A phenylalanine lies at the centre of a largely helical site on FlbT, a flagellar biosynthesis repressor from Devosia. Two helices of a 73-residue minibinder lie across this site. All structures and binding outcomes described here are computer predictions, and none has been measured.

Target sequence: MALKLTVKPGETFFIGTAEVSVQCDAIVNVLVGGHAPILRSDDHIAEAEAKTPALRLRYAVQQMYLTGDIPGHHINYFEAAQALLAEAPQHAGLVAEVNGLLISGSTYKAIKLLKVLSNPELTETRAKLKLVG

Starting binder: QKSFKEYMREIIEYEADIAKKFLVGDKELIEEFKKSALDYAKMYKDYYGEDADEEYEEAVELIEKKFDKLLNQ

This is the structural model for those sequences.
């Protein structure tokens, strides 16, 4: 069974650790056979972009997913989790949920879950704190 | 590059430290972190194979000791 991707000109995606770009002038369909992890650019973050504890946590899980190597990225994961909970302890349940997803092999779901931490609600809360303080 | 024992010691310390610092009074979440540590130990044992059987048993004992202490506070 092959995965079908619709790709726009200039759009990239990842197959494992390989970044793929399609040199085309029009929208194309790409068929990917096998079971390699795939991640679209909308879900991907670069290491240089992972500047907050939440983003570093997401990046660690992304690398676990793309490489298929949870142990190899586990220390970075927990360092980021500690930093996240030091500044936002209300996310302890989220970290527990991500642990369960990693253990069950649902690493892609863990990426999607961690993207929620980048929602506008967190940005608005920070703006309110600056206004008050 | 790290041995099973080195990896598990670090993971156990991180999990227990998170529970100690951020989960005080939440026994259900502390139990979930304990379960995660045990499940990670099993995952790492599978990666290292039979050479890690004894170290796996030691890791399980350490996890039980650290988390039982936290759950009984």
């Amino acid at each position: 069974m092959a995965l079908k991707l619709t790709v726009k000109p200039g759009e990239t995606f990842f197959i494992g650790t390989a970044e793929v770009s399609v040199q085309c002038d029009a929208i194309v369909n790409v068929l990917v056979g096998g079971h390699a992890p795939i991640l679209r650019s909308d879900d991907h973050i670069a290491e240089a972009e992972a500047k907050t504890p939440a983003l570093r946590l997401r990046y660690a899980v992304q690398q676990m997913y793309l490489t298929g190597d949870i142990p190899g990225h586990h220390i970075n994961y927990f360092e980021a989790a500690q930093a996240l909970l030091a500044e936002a302890p209300q996310h302890a349940g989220l970290v527990a949920e991500v642990n369960g997803l990693l253990i069950s092999g649902s690493t892609y779901k863990a990426i999607k879950l961690l993207k929620v931490l980048s929602n506008p609600e967190l940005t608005e809360t920070r703006a309110k704190l600056k206004l008050v303080g | 590059q790290k041995s099973f024992k080195e990896y598990m010691r670090e993971i156990i310390e991180y999990e227990a430290d998170i529970a100690k610092k951020f989960l005080v009074g939440d026994k259900e979440l502390i139990e979930e972190f304990k379960k995660s540590a045990l499940d990670y130990a099993k995952m790492y044992k599978d990666y290292y194979g039979e050479d890690a059987d004894e170290e796996y048993e030691e890791a399980v004992e350490l996890i039980e000791k650290k988390f039982d202490k936290l759950l009984n506070q």

Binder helix 1 runs over that phenylalanine, F78, and the neighbouring target residues I75, Q82 and L85. Helix 2 extends from the target's A92 past N99 and I103 to P71 and H74. Throughout, residues numbered below 50 are the binder's and those from 70 upward are the target's. Each step mutates the baseline, the best design so far.

Step 1 combines E10H and S36Q. E10 on helix 1 rests against the target's I75, and S36 on helix 2 against N99. The predicted effect on binding, judged against the baseline, is a reduction. H10 still meets I75, while Q36 reaches I103 and hydrogen-bonds to N99 and the A96 backbone. The added contacts do not explain the loss, and this step cannot separate the two mutations.

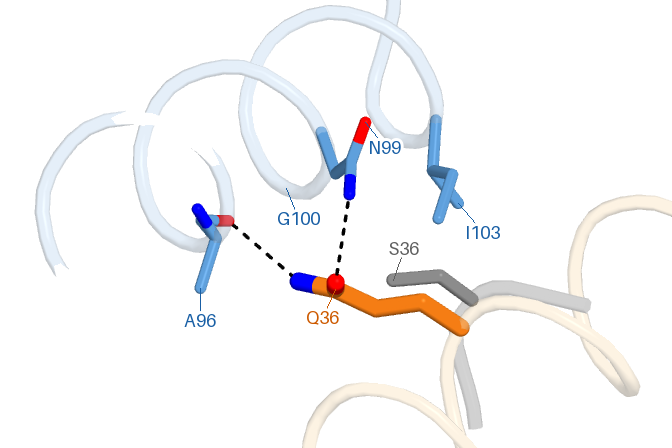
S36Q near the target's A96, N99 and I103, with the old side chain in gray, the new one in orange and target residues in blue. Here and below, any dashes link polar atoms that lie close in one sampled model; only those that persist from model to model count as bonds in the text.

Step 2 makes E32K on helix 2, where the glutamate only grazes the target's A96. Relative to the baseline, the variant's predicted hold is neither firmer nor looser. K32 finds no lasting partner, which suggests that charge matters little at this peripheral position. The starting design remains the baseline.

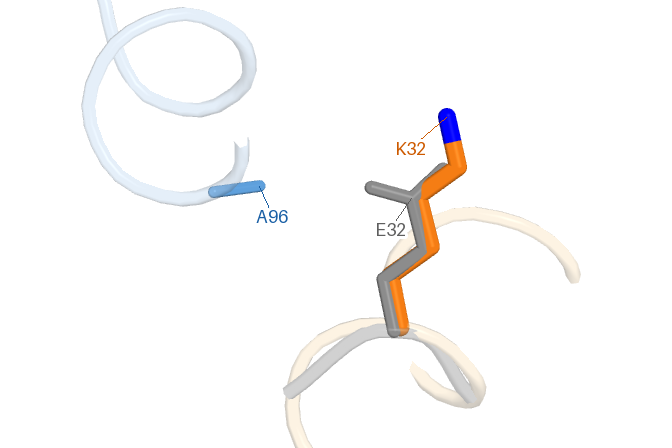
E32K beside the target's A96.

Step 3 makes Y40H. This helix 2 tyrosine contacts the target's H74, F78, N99 and I103, and hydrogen-bonds to N99. Against the baseline, Y40H likely loses on binding by a wide margin. H40 bonds to H74 and keeps F78 and I103, but loses N99 altogether. The smaller ring probably cannot span the site as tyrosine does.

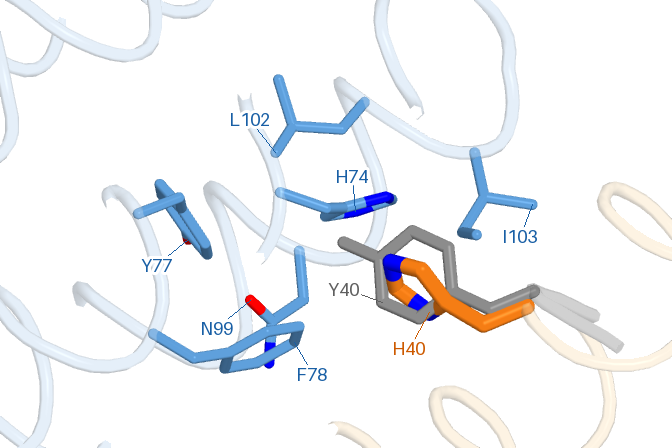
Y40H among the target's H74, F78, N99 and I103.

Step 4 makes Y44F, one turn further along. Y44 lies against the target's P71 and H74, hydrogen-bonding to H74 and the P71 backbone. The computed effect on binding is a large reduction. F44 still touches both residues but bonds to neither. Because only a hydroxyl is removed, its hydrogen bonding is the likely source of the difference.

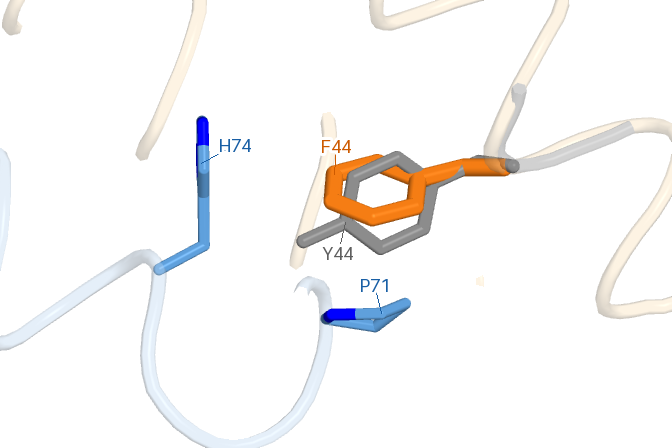
Y44F beside the target's P71 and H74.

Step 5 pairs D17A with F33Y. D17 on helix 1 hydrogen-bonds to the target's Q82, and F33 on helix 2 covers V95 and A96. The variant's modelled hold is looser than the baseline's. A17 hardly reaches Q82, and Y33 gives up V95 while bonding to the A92 backbone. Either the lost Q82 bond or a hydroxyl on a nonpolar patch could be responsible.

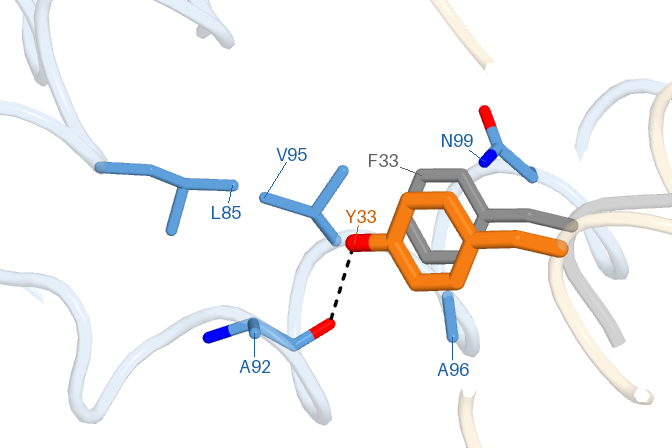
F33Y near the target's A92, V95 and A96.

Step 6 combines E10I and F33I, at positions that touch the target's I75 and its V95 and A96, respectively. Against the baseline, the pair likely loses heavily on binding. I10 keeps I75, but I33 retains only A96. A short branched side chain may cover this patch less well than a ring, although E10I could also contribute.

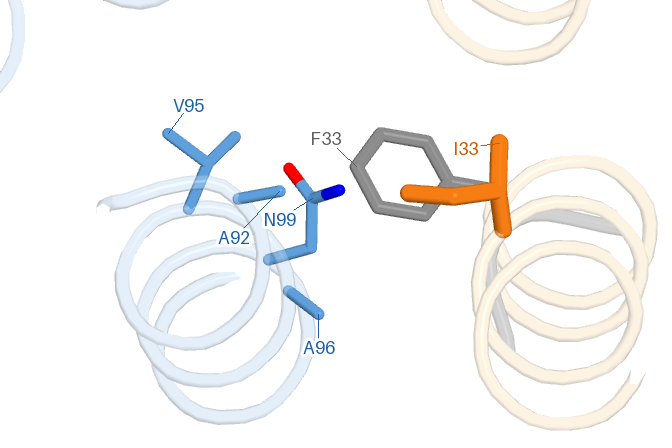
F33I near the target's V95 and A96.

Step 7 tests S36Q alone, again replacing the serine that touches the target's N99. The predicted effect on binding is neutral, and the baseline stays. Q36 once more reaches I103 and bonds to N99 and the A96 backbone, so extra hydrogen bonds need not bring a gain. The loss in step 1 therefore probably stems from E10H, alone or in combination.

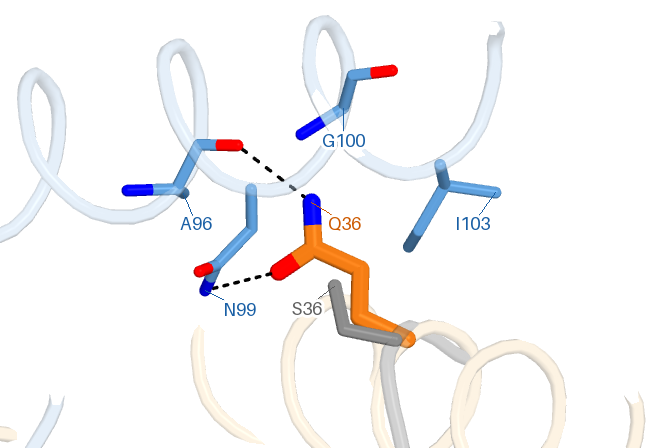
S36Q facing the target's A96, N99 and I103.

Step 8 pairs L23A with S36N. L23, in a binder loop, just brushes the target's A92, while S36 lies against N99. Judged against the baseline, the variant's predicted hold is firmer. A23 makes no stable contact, and N36 hydrogen-bonds to N99. Elsewhere, the binder's E15 gains a bond to N99 and Y7 one to the P71 backbone. Asparagine may suit N99 because short amides can both donate and accept hydrogen bonds, but neither mutation is isolated. Both carry forward into the new baseline.

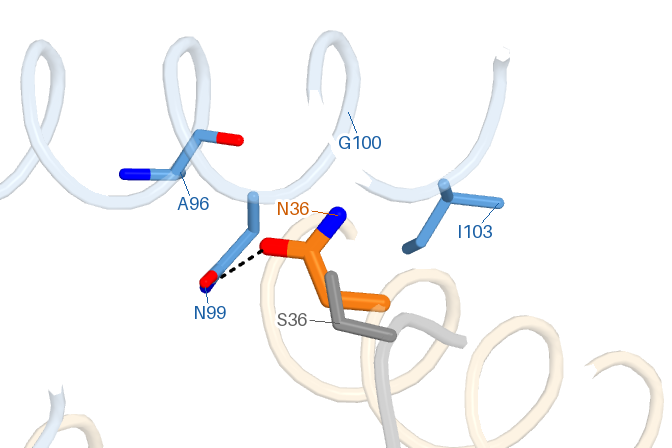
S36N facing the target's N99, with A96 and I103 nearby.

Step 9 repeats Y44F on this baseline, where Y44 touches the target's P71 and hydrogen-bonds to H74. The mutation likely loses on binding, and by a large margin. F44 keeps only P71, and both N36 and Y40 lose their bonds to N99. The hydroxyl appears to help seat helix 2 as a whole.

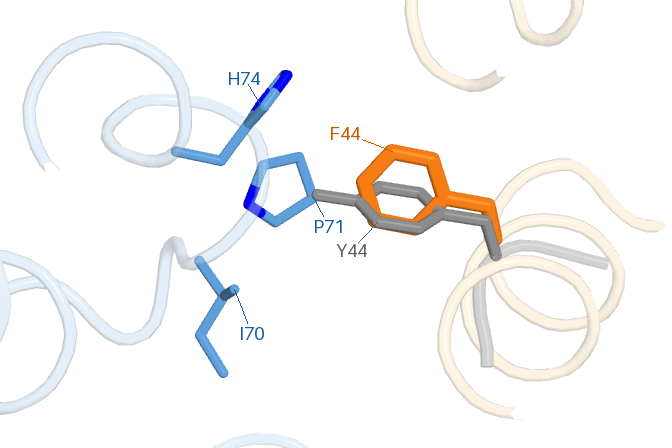
Y44F near the target's I70, P71 and H74.

Step 10 makes Y47L on helix 2. Y47 touches the target's P71 in the starting design but has no persistent contact in the baseline. The computed effect on binding is an improvement. L47 settles against P71, probably because a compact aliphatic side chain fits the nonpolar proline ring better than a bulky tyrosine. Y47L joins the baseline.

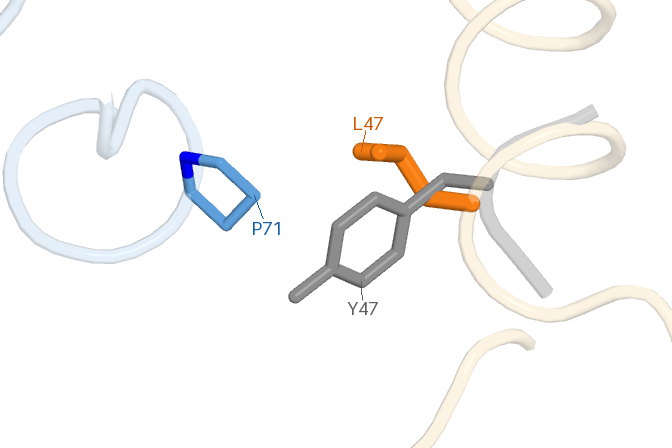
Y47L beside the target's P71.

Step 11 combines D17E and N36L, replacing residues that hydrogen-bond to the target's Q82 and N99, respectively. The variant's predicted hold is much looser than the baseline's. The binder adopts a different pose, with E17 against I103 and L36 against I75 and F78. Leucine cannot make the side-chain bond to N99, which may help unseat the binder, but the longer E17 may share responsibility.

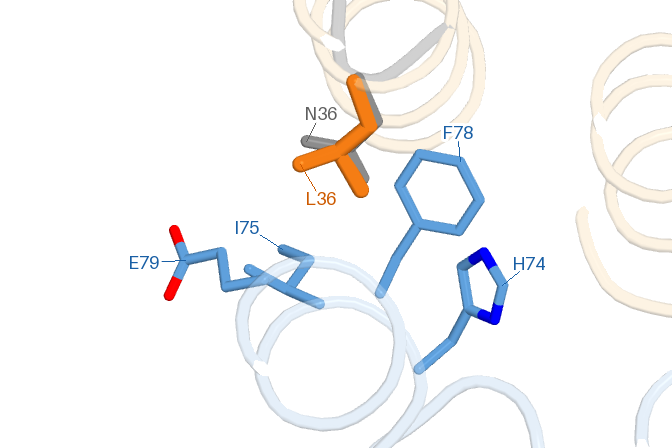
N36L near the target's I75 and F78, with the old binder laid onto the new pose.

Step 12 pairs E15L with Y44N. E15 on helix 1 touches the target's F78 and bonds to N99, while Y44 meets P71 and bonds to H74. Against the baseline, the pair likely loses on binding. L15 keeps F78 without the N99 bond, and N44 only skims P71. Asparagine is polar but seems too short to replace tyrosine, and either lost bond could matter.

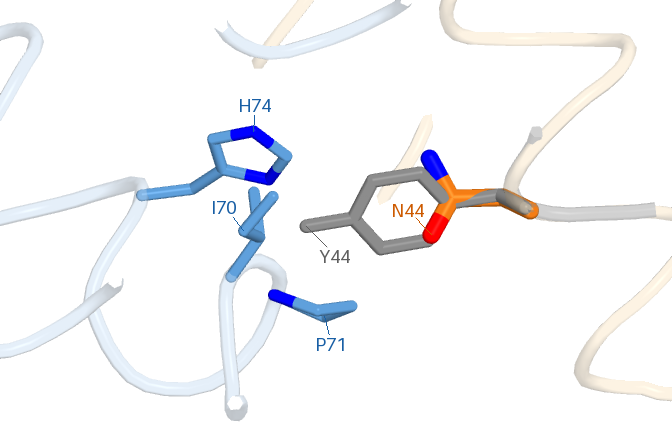
Y44N near the target's P71 and H74.

Step 13 combines Y14K and Y40L. Y14 on helix 1 lies over the target's F78 and Q82, while Y40 touches F78 and I103 and bonds to H74 and N99. The modelled effect on binding is a large reduction. K14 keeps both contacts, whereas L40 loses F78, N99 and all hydrogen bonding. This fits the need for tyrosine's reach inferred in step 3, though Y14K may add to the cost.

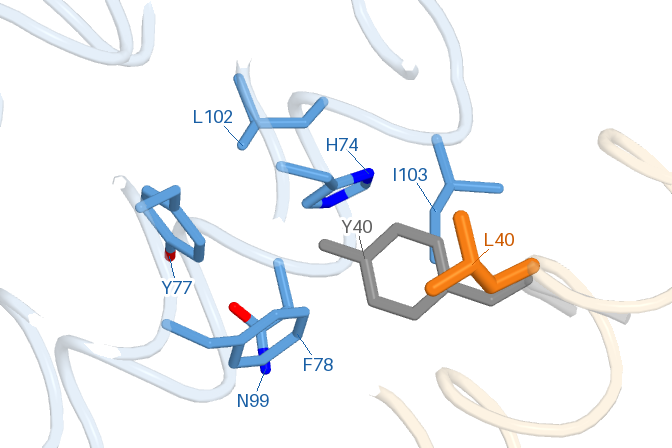
Y40L among the target's H74, F78, N99 and I103.

Step 14 makes K2I in the binder's N-terminal loop, where the lysine has only a glancing contact with the target's I75. Judged against the baseline, the variant's predicted hold is far looser. I2 has no consistent partner, while Y7 gains contact with I75 and I11 with H74. These changes do not explain the result.

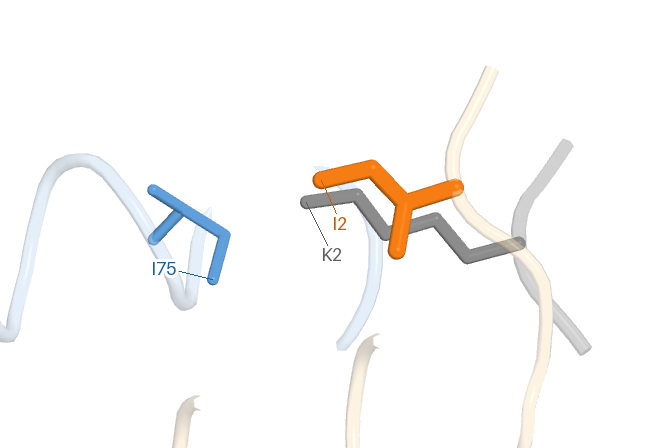
K2I near the target's I75.

Step 15 pairs Y14R with Y44R, replacing the tyrosines that meet the target's F78 and Q82 and its P71 and H74. Against the baseline, the pair likely loses on binding. R14 adds a salt bridge to E79 and a hydrogen bond to Q82, but R44 loses H74, and L47 leaves P71. The new polar contacts apparently fail to offset those losses. Why this step and step 12 cost less than Y44F alone is unclear.

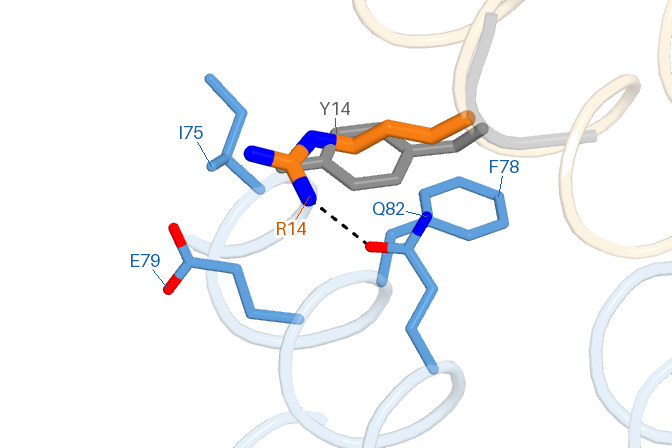
Y14R beside the target's F78, E79 and Q82.

Step 16 makes M43E on helix 2, where the methionine rests on the target's I70. The predicted effect on binding is a large reduction. E43 loses I70 and scarcely reaches I103, and L47 again leaves P71. A carboxylate is probably a poor match for these isoleucines, which offer no partner for its charge.

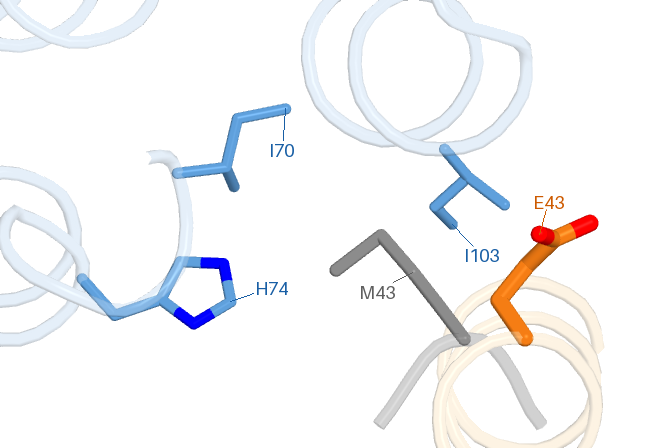
M43E near the target's I70, H74 and I103.

Step 17 combines I18V and F22Y on helix 1. I18 contacts the target's Q82 and L85, and F22 covers L85, A86 and P89. The variant's computed hold is much looser than the baseline's. Y22 keeps those partners, but V18 draws back from both of its own, and D17 loses its bond to Q82. Looser packing at position 18 is a plausible cause, as is the added hydroxyl on a nonpolar surface.

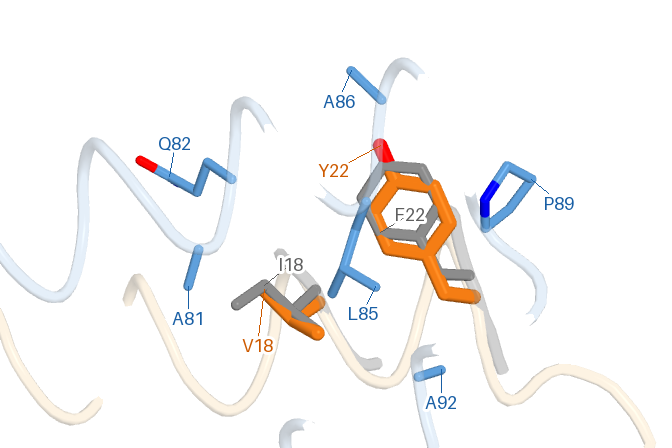
I18V and F22Y near the target's Q82, L85, A86 and P89.

Step 18 makes L29Q on helix 2, where the leucine lies against the target's A92 and G93. Against the baseline, L29Q likely loses heavily on binding. No reliable pose emerges, so the new contacts are uncertain. Alanine and glycine leave a flat surface that presumably favors a hydrophobic cover over an amide.

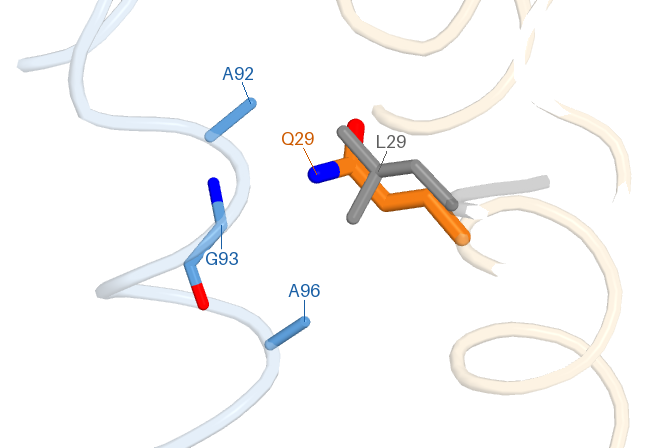
L29Q near the target's A92 and G93.

Step 19 pairs I11V on helix 1 with D39M on helix 2, whose original residues touch the target's F78 and I103, respectively. The predicted effect on binding is a reduction. Both contacts persist, while Y7 loses its bond to the P71 backbone. The smaller valine may shift helix 1, but the contacts do not single out either mutation.

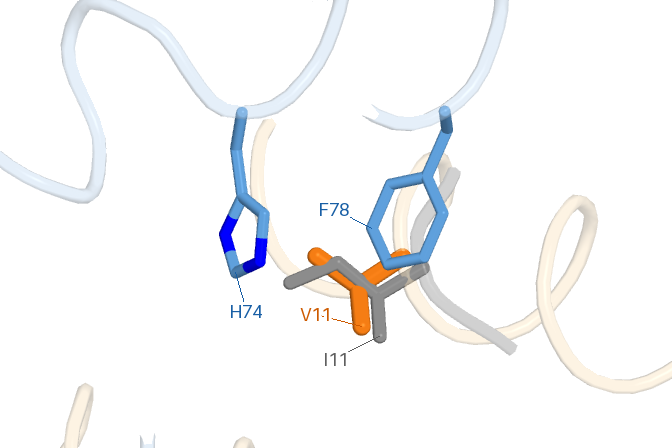
I11V near the target's H74 and F78.

The best design is the baseline from step 10, carrying L23A, S36N and Y47L. It is predicted to bind better than the starting design, and its interface is modelled with confidence.

Final binder: QKSFKEYMREIIEYEADIAKKFAVGDKELIEEFKKNALDYAKMYKDLYGEDADEEYEEAVELIEKKFDKLLNQ

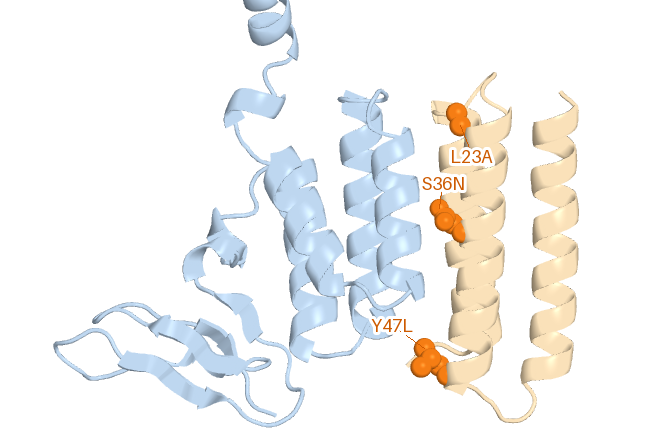
The final complex, with the target in pale blue, the binder in pale orange and side chains that differ from the start as orange spheres.

The predictions favor a binder with two central tyrosines, Y40 spanning the target's H74, F78, N99 and I103, and Y44 bonding to H74 beside P71. Around them they favor hydrophobic side chains: L29 over A92 and G93, M43 against I70 and a compact L47 against P71. Evidence from paired mutations is less certain, but supports asparagine at position 36 facing N99, aspartate at 17 facing Q82, and keeping E10, I11, I18, F22 and F33. Position 32 tolerates a charge reversal.

The predictions disfavor shortening either central tyrosine, removing the Y44 hydroxyl, and placing polar or charged groups at positions 29 and 43. They also disfavor isoleucine in place of K2, for reasons that remain unclear. Added hydrogen bonds or salt bridges do not by themselves improve predicted binding, so side chains that fit the surface and preserve the existing bonds to H74 and N99 are preferred.